Engineer: The target is a UspA domain protein from Methanohalophilus.

Target sequence: MKDITYRNILVPIDETKLSKKVIDNALHIASVENGRIIIIYVEEPGNLKSFPDEFHEKLANLFIKSIEANLEYAAKQAEIQGIAIHTQVVESRNPGREIIKIAQENKIDLTVMGTESLRSDPFGSLTRWLIAADIGPVLVITSDD

Starting minibinder: MSEDEDFIVVLVVDKEGNIDLIDEEDLPKLRDYDDDDRIMFLYVRGKDEEEIRRAFLKFAKIIQ

This is the structural model for those sequences.
């Protein structure tokens, strides 16, 4: 008989403000479970290609500042709550594969992530990848807007 | 190997704390639930029904 725990929690984040809500939920679970969290941001090369070139430097700076703010938020909240945290920023052409690798290496038993909308595909392709990889339960947090 | 029961079940928590369960064949109905009424979804893939139920019960206790 296998005990269910949510003590090794993976938290993929991005540059959006939804990531703070995702972090809040992960910290709550870790607090109740006496667990730890691993925050990961996977930067995909070429993520700005859809924008005109003259905006790339400004957008890159905004993304960097937003990611740093979310990482700093997570670290401060974890410290306040006495929750063990590790943060990791990696670059990969395949974010899903990188997340799966890290989840397996760290014996993750819960992944907490966000989605901006459920209208077109309530799972999103990344969520489906993670479920198919059988790395454990996936908690999806939605945006209010 | 019989590790996968191929069950994907979603526990849905709305903003009032009500809990609903949606199994894999009903997943397309999630589009009908996402307008302002839901705040989180726990997706569980399990090997058997008992393991899935225990994961859900544990999670439900954590969030309330």
């Amino acid at each position: 008989m296998k005990d269910i725990t949510y003590r090794n929690i993976l938290v993929p984040i991005d540059e959006t403000k939804l990531s703070k809500k995702v972090i809040d939920n992960a910290l709550h679970i870790a607090s109740v479970e006496n667990g730890r969290i691993i925050i990961i941001y996977v930067e995909e090369p070429g993520n700005l290609k859809s924008f005109p070139d003259e905006f790339h430097e400004k957008l890159a700076n905004l993304f960097i500042k937003s990611i740093e703010a979310n990482l700093e938020y997570a670290a401060k909240q974890a410290e306040i709550q006495g929750i063990a945290i590790h943060t990791q920023v990696v670059e990969s052409r395949n974010p899903g594969r990188e997340i799966i690798k890290i989840a397996q290496e760290n014996k993750i038993d819960l992944t907490v992530m966000g989605t901006e909308s459920l209208r077109s595909d309530p799972f999103g392709s990344l969520t489906r990848w993670l479920i198919a990889a059988d790395i454990g339960p996936v908690l999806v947090i939605t945006s209010d807007d | 190997m019989s590790e996968d029961e191929d069950f994907i079940v979603v526990l849905v928590v709305d903003k009032e704390g009500n809990i609903d369960l949606i199994d894999e064949e009903d997943l397309p109905k999630l589009r009908d639930y996402d307008d302002d009424d839901r705040i989180m979804f726990l997706y569980v893939r399990g090997k058997d029904e008992e393991e899935i139920r225990r994961a859900f019960l544990k999670f439900a206790k954590i969030i309330q």

Analyst: All structures and binding effects here are computed by a model, not measured.

Engineer: The binder's Asp34 sits in a loop with no steady target contact. Should I expect D34L to boost binding?

Analyst: No, expect little change from the starting design, which remains the running best. Leucine reaches the target's Thr115, but the pose shifts and the binder's Leu27 and Phe41 lose packing, perhaps cancelling the gain.

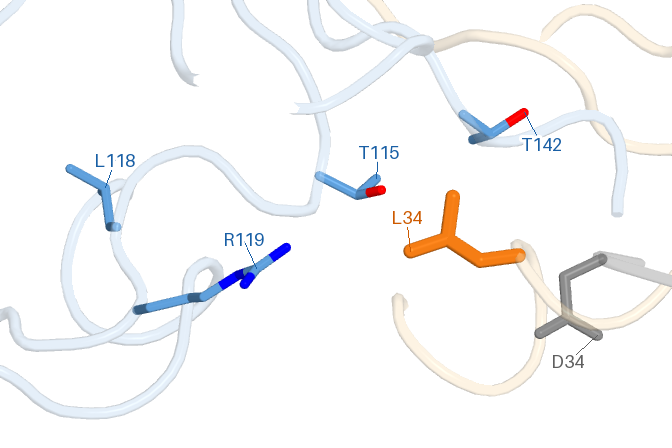
D34L near Thr115 and Leu118, with the old side chain gray, the new one orange and these and other target residues blue. Throughout, dashed lines are the polar contacts of just the one model drawn; a bond that most other predictions lack is treated as absent in the text.

Engineer: The binder's Arg31 lies against the target's Arg119 and Pro122, and its Phe59 against Tyr6 and Leu139. Does R31E/D34S/F59L make the association less stable?

Analyst: No, predicted stability is about the same. Glu31 only grazes the target, and Ser34 stays free. Leu59 meets the target's Tyr6, Ile29 and Leu110, so another hydrophobic side chain may serve there.

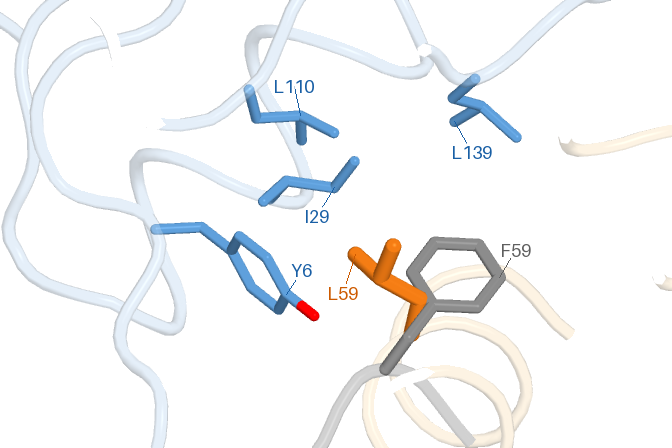
F59L among the target's Tyr6, Ile29, Leu110 and Leu139.

Engineer: Arg45, on the binder's third strand, hydrogen-bonds to the target's Ile131 backbone and touches Asp134. What would happen with R45E?

Analyst: Binding would probably weaken. No reliable pose emerges, but glutamate cannot donate that hydrogen bond and may repel Asp134.

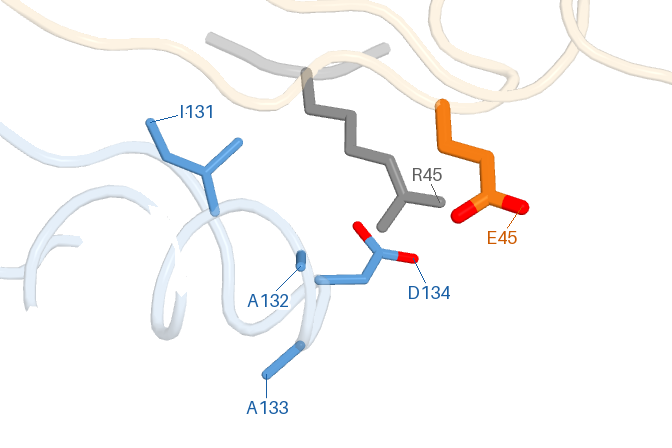
R45E laid onto the earlier pose, beside the target's Ile131 and Asp134.

Engineer: Ala55, in the binder's second helix, hydrogen-bonds through its backbone to the target's Tyr6. Is A55M predicted to strengthen or weaken binding?

Analyst: Neither; predicted binding stays about the same. Methionine touches the target's Ile4 while the Tyr6 bond disappears, possibly an even trade.

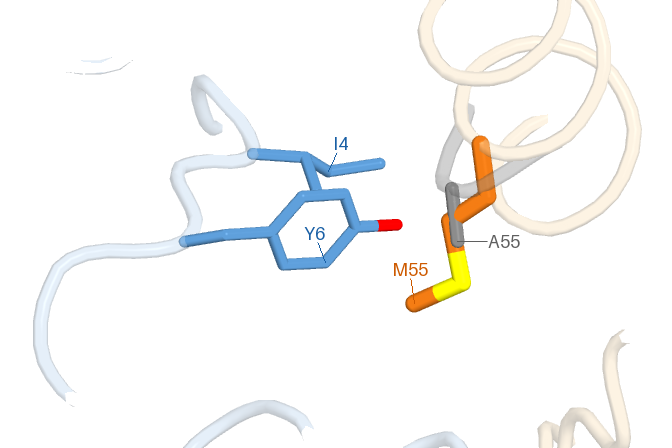
A55M beside the target's Ile4 and Tyr6.

Engineer: The binder's Phe41 pairs backbones with the target's Val140 and rests against Leu118 and Thr142. Is F41G beneficial, detrimental or neutral?

Analyst: Detrimental in the prediction, with no dependable pose. Glycine removes the ring's packing and probably loosens the strand that pairs with the target.

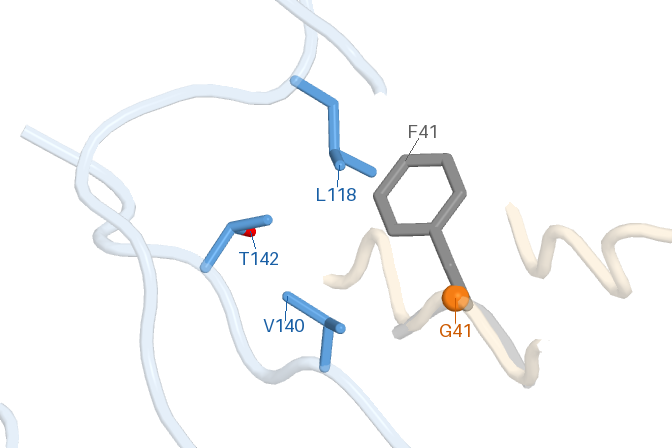
F41G near the target's Leu118, Val140 and Thr142.

Engineer: Next to Phe41, the binder's Leu42 contacts the target's Leu139, while its helical Arg54 brushes the target's N-terminus. Should I expect F41M/L42A/R54Y to boost binding?

Analyst: No, expect a decline. The binder's placement becomes uncertain. Reduced packing along the strand is plausible, though no single replacement can be blamed.

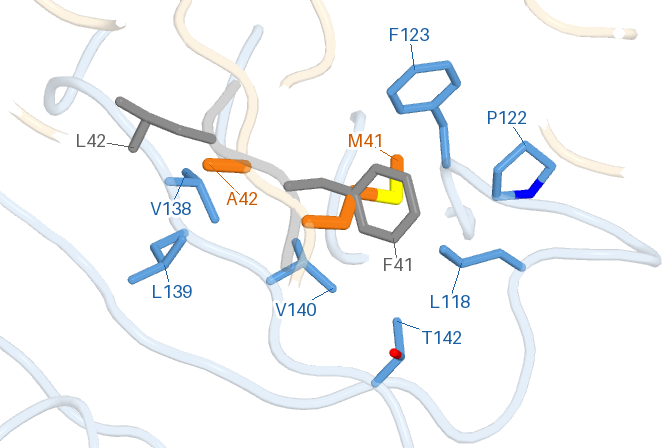
F41M/L42A near the target's Leu118, Leu139 and Val140.

Engineer: The binder's Tyr43 pairs backbones with the target's Val138 and sits among Phe123, Ile131 and Val140. Does Y43F make the association less stable?

Analyst: No, it is predicted to become far more stable, and this mutant becomes the running best. Phe43 keeps the pairing and those three neighbors and adds the target's Thr127. This largely hydrophobic patch probably prefers a ring without a hydroxyl, which is costly to bury.

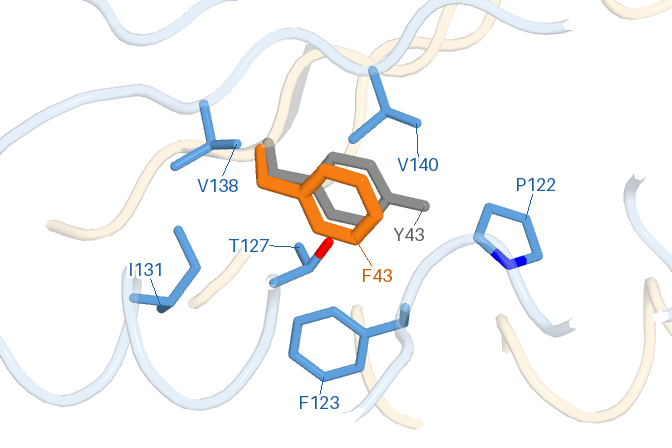
Y43F among the target's Phe123, Thr127, Ile131 and Val140.

Engineer: The binder's Met40, on the same strand, leans on the target's Ile141. Suppose M40F were introduced?

Analyst: Predicted binding would weaken greatly, with no settled pose. A rigid ring may not fit where flexible methionine does.

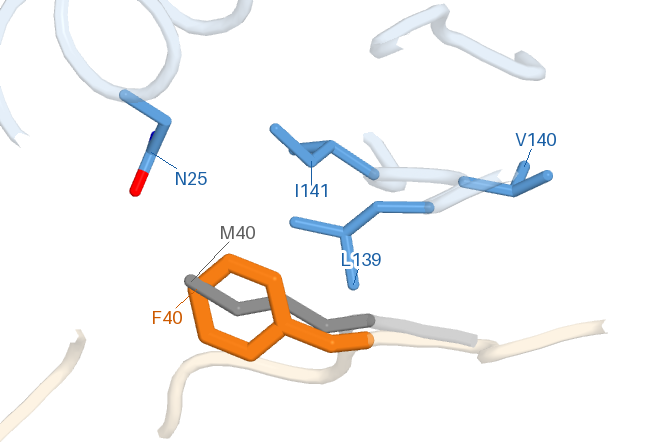
M40F near the target's Asn25, Leu139 and Ile141.

Engineer: The binder's Arg31 now touches the target's Asp121, its Phe43 the hydrophobic patch, and its Phe59 the target's Leu139. Is R31Q/F43L/F59Y predicted to strengthen or weaken binding?

Analyst: Predicted to weaken it sharply, leaving no trustworthy pose. Leucine may underfill the patch, or tyrosine may bury a hydroxyl; the effects cannot be separated.

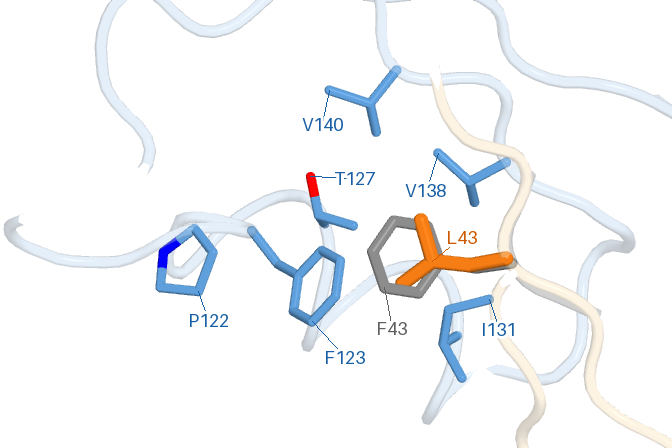
F43L among the target's Phe123, Thr127, Ile131 and Val140.

Engineer: Ile8, on the binder's first strand, contacts the target's Ile131. With Met40 on the target's Ile141 and Arg54 skimming its N-terminus, how would you label I8L/M40N/R54Y?

Analyst: Strongly detrimental, by prediction. The pose is unresolved. Polar asparagine would plausibly suit Ile141 poorly, but the other replacements may contribute.

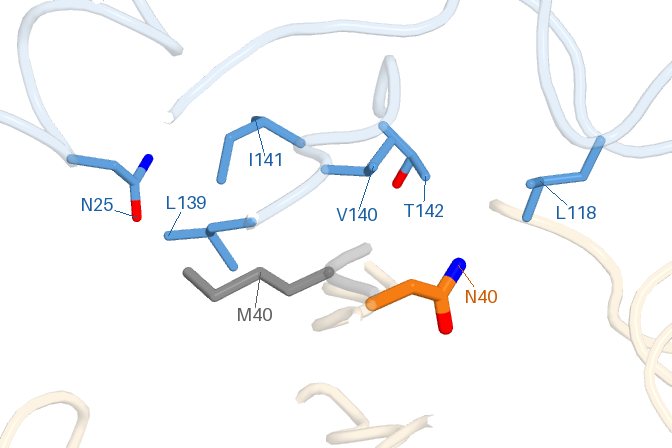
M40N near the target's Asn25, Leu139 and Ile141.

Engineer: The binder's helical Ile62 nestles among the target's Tyr6, Ile29, Val32 and Glu33, with a backbone hydrogen bond to His28. Should I expect I62Q to boost binding?

Analyst: No, expect a large decline. No reliable pose remains, probably because a polar amide suits this mostly nonpolar pocket badly.

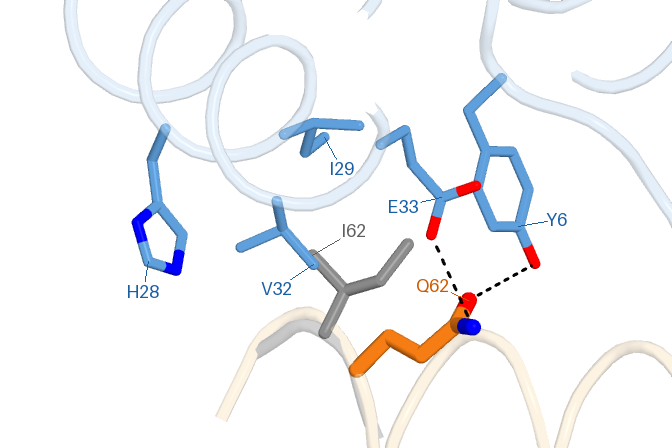
I62Q among the target's Tyr6, His28, Ile29, Val32 and Glu33.

Engineer: The binder's Met1 has no steady contact, while its Arg38 and Ile39 backbones bond to the target's Thr142. Does M1F/R38V/I39E make the association less stable?

Analyst: No, the modelled association becomes more stable, making this the running best. The backbone bonds persist and Phe1 stays free. Val38 rests on Thr142, and Glu39 forms a salt bridge with the target's Lys21, despite the target's like-charged Asp144 nearby. Either new contact could explain the gain.

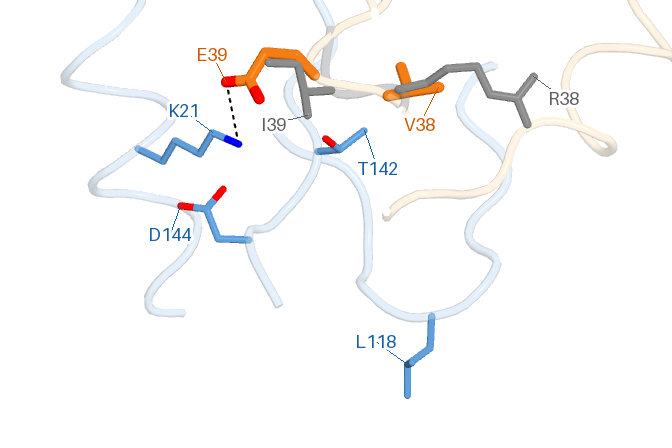
R38V/I39E near the target's Lys21, Thr142 and Asp144.

Engineer: Suppose F1H replaced that free phenylalanine in the binder. What would happen to binding?

Analyst: Probably little change at all. Histidine also finds no lasting partner in the model, suggesting this position matters little.

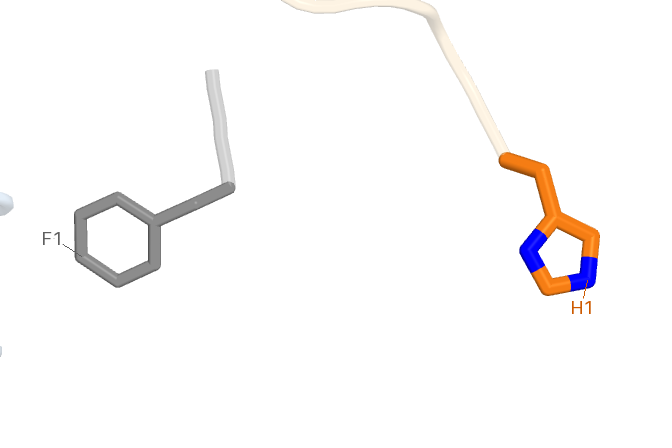
F1H with the old binder laid onto the new pose and no target residue nearby.

Engineer: The binder's Glu39 pairs with the target's Lys21, its Phe41 touches Pro122 and Thr142, and its Arg45 bonds to the Ile131 and Ala132 backbones. Is E39D/F41N/R45M predicted to strengthen or weaken binding?

Analyst: Predicted to weaken it greatly. The strand slips by two residues: Asn41 now pairs with the target's Thr142 and Met45 with its Val138, while Asp39 loses contact. Together, the original side chains probably hold the strand in register.

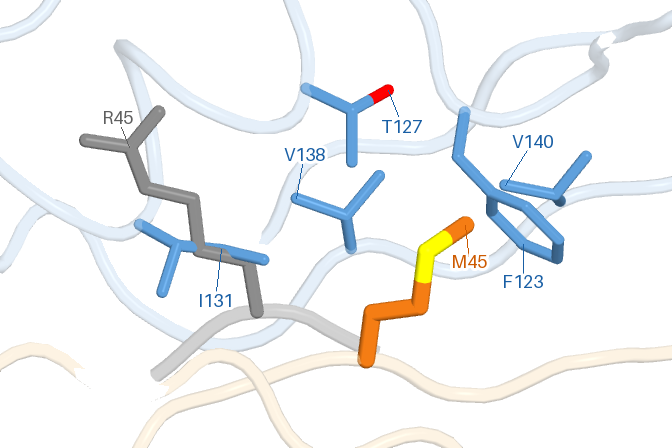
R45M near the target's Phe123, Thr127, Val138 and Val140, with the old binder laid onto the new pose.

Engineer: The binder's helical Lys58 touches the target's Tyr6 and forms a salt bridge with Glu33. Is K58R beneficial, detrimental or neutral?

Analyst: Beneficial in the prediction, so it joins the running best. Arginine keeps the bridge and spreads across the target's Thr5, Tyr6 and Glu33. Its broader end may add enough packing to outweigh the target's like-charged Arg7 nearby.

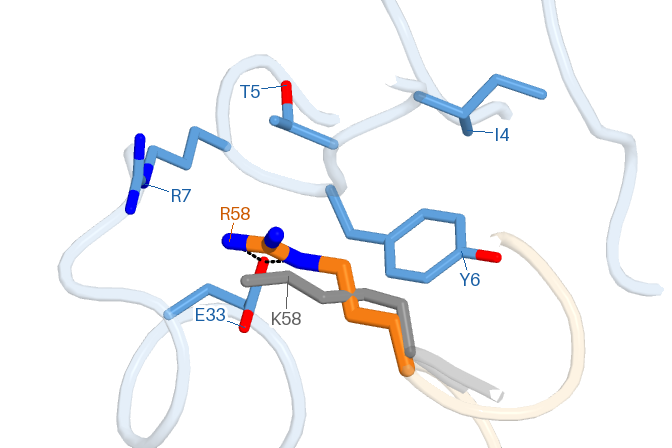
K58R beside the target's Thr5, Tyr6, Arg7 and Glu33.

Engineer: Ile63, near that helix's end, only grazes the target's His28. Should I expect I63V to boost binding?

Analyst: No, expect a decline. Valine makes no steady contact, and the binder's Glu51 and Arg58 lose some packing. The helix may sit differently, but the local contacts hardly explain it.

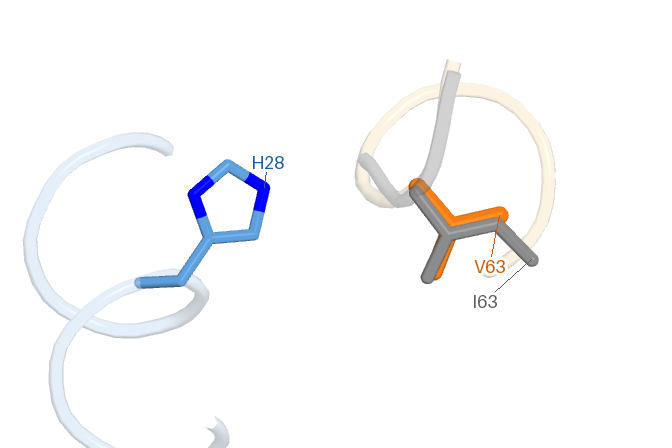
I63V near the target's His28.

Engineer: The binder's Phe41 still meets the target's Pro122 and Thr142, its Arg45 the Ile131 and Ala132 backbones, and its Ile62 the Ile29 pocket. Does F41M/R45Q/I62L make the association less stable?

Analyst: Yes, far less stable in the model. Leu62 keeps the same partners, Met41 turns to the target's Leu118 and Val140, and Gln45 touches Ile131 without the hydrogen bonds. The binder's Phe43 also loses packing. That points toward the strand, without clearing Leu62.

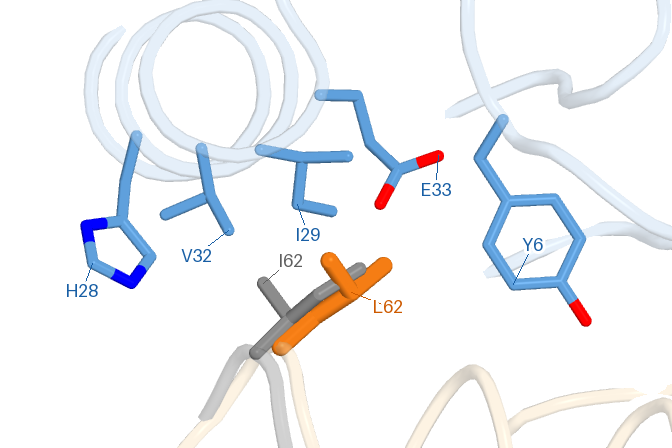
I62L among the target's Tyr6, Ile29, Val32 and Glu33.

Engineer: Arg31, in the binder's first helix, now has a salt bridge with the target's Asp121. What would R31H do to binding?

Analyst: Little change is predicted. Histidine loses the contact, suggesting that this bridge contributes little.

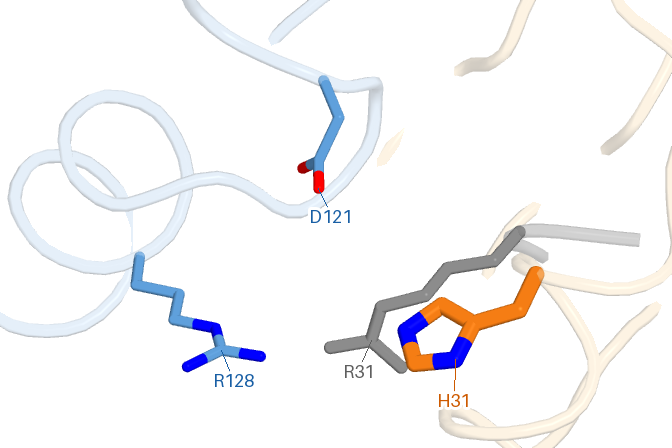
R31H near the target's Asp121 and Arg128.

Engineer: Which design is best overall?

Analyst: The one carrying M1F/R38V/I39E/Y43F/K58R, predicted to bind far better than the start: FSEDEDFIVVLVVDKEGNIDLIDEEDLPKLRDYDDDDVEMFLFVRGKDEEEIRRAFLRFAKIIQ

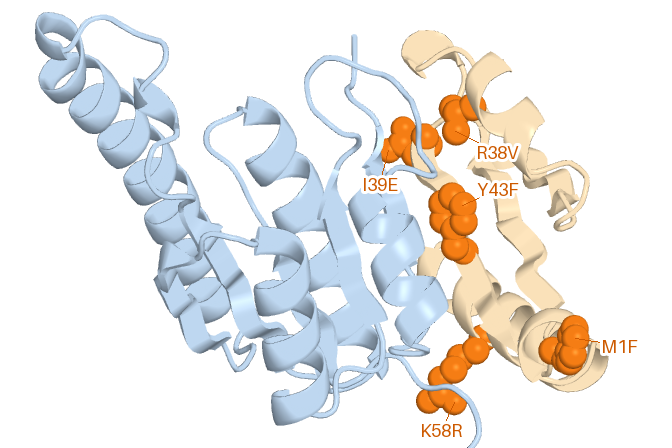
The final complex, with the target pale blue, the binder pale orange and the changed side chains as orange spheres.

Engineer: What does this target want from a binder?

Analyst: The predictions favor a binder strand, residues 39 to 43, paired with the target's Val138 to Thr142. Along it they favor flexible, nonpolar Met40 and phenylalanine at 41 and especially 43, followed by Arg45 to bond with the target's backbone. Val38 and Glu39 look useful, though their gain comes within a group of replacements.

On the binder's second helix, they favor Arg58 against the target's Glu33, hydrophobic Ile62 in the Ile29 pocket, and isoleucine over valine at 63. Binder positions 1, 31, 34 and 55 appear tolerant. The predictions argue against phenylalanine at 40, glycine at 41, a ring hydroxyl at 43, negative charge at 45 and a polar amide at 62.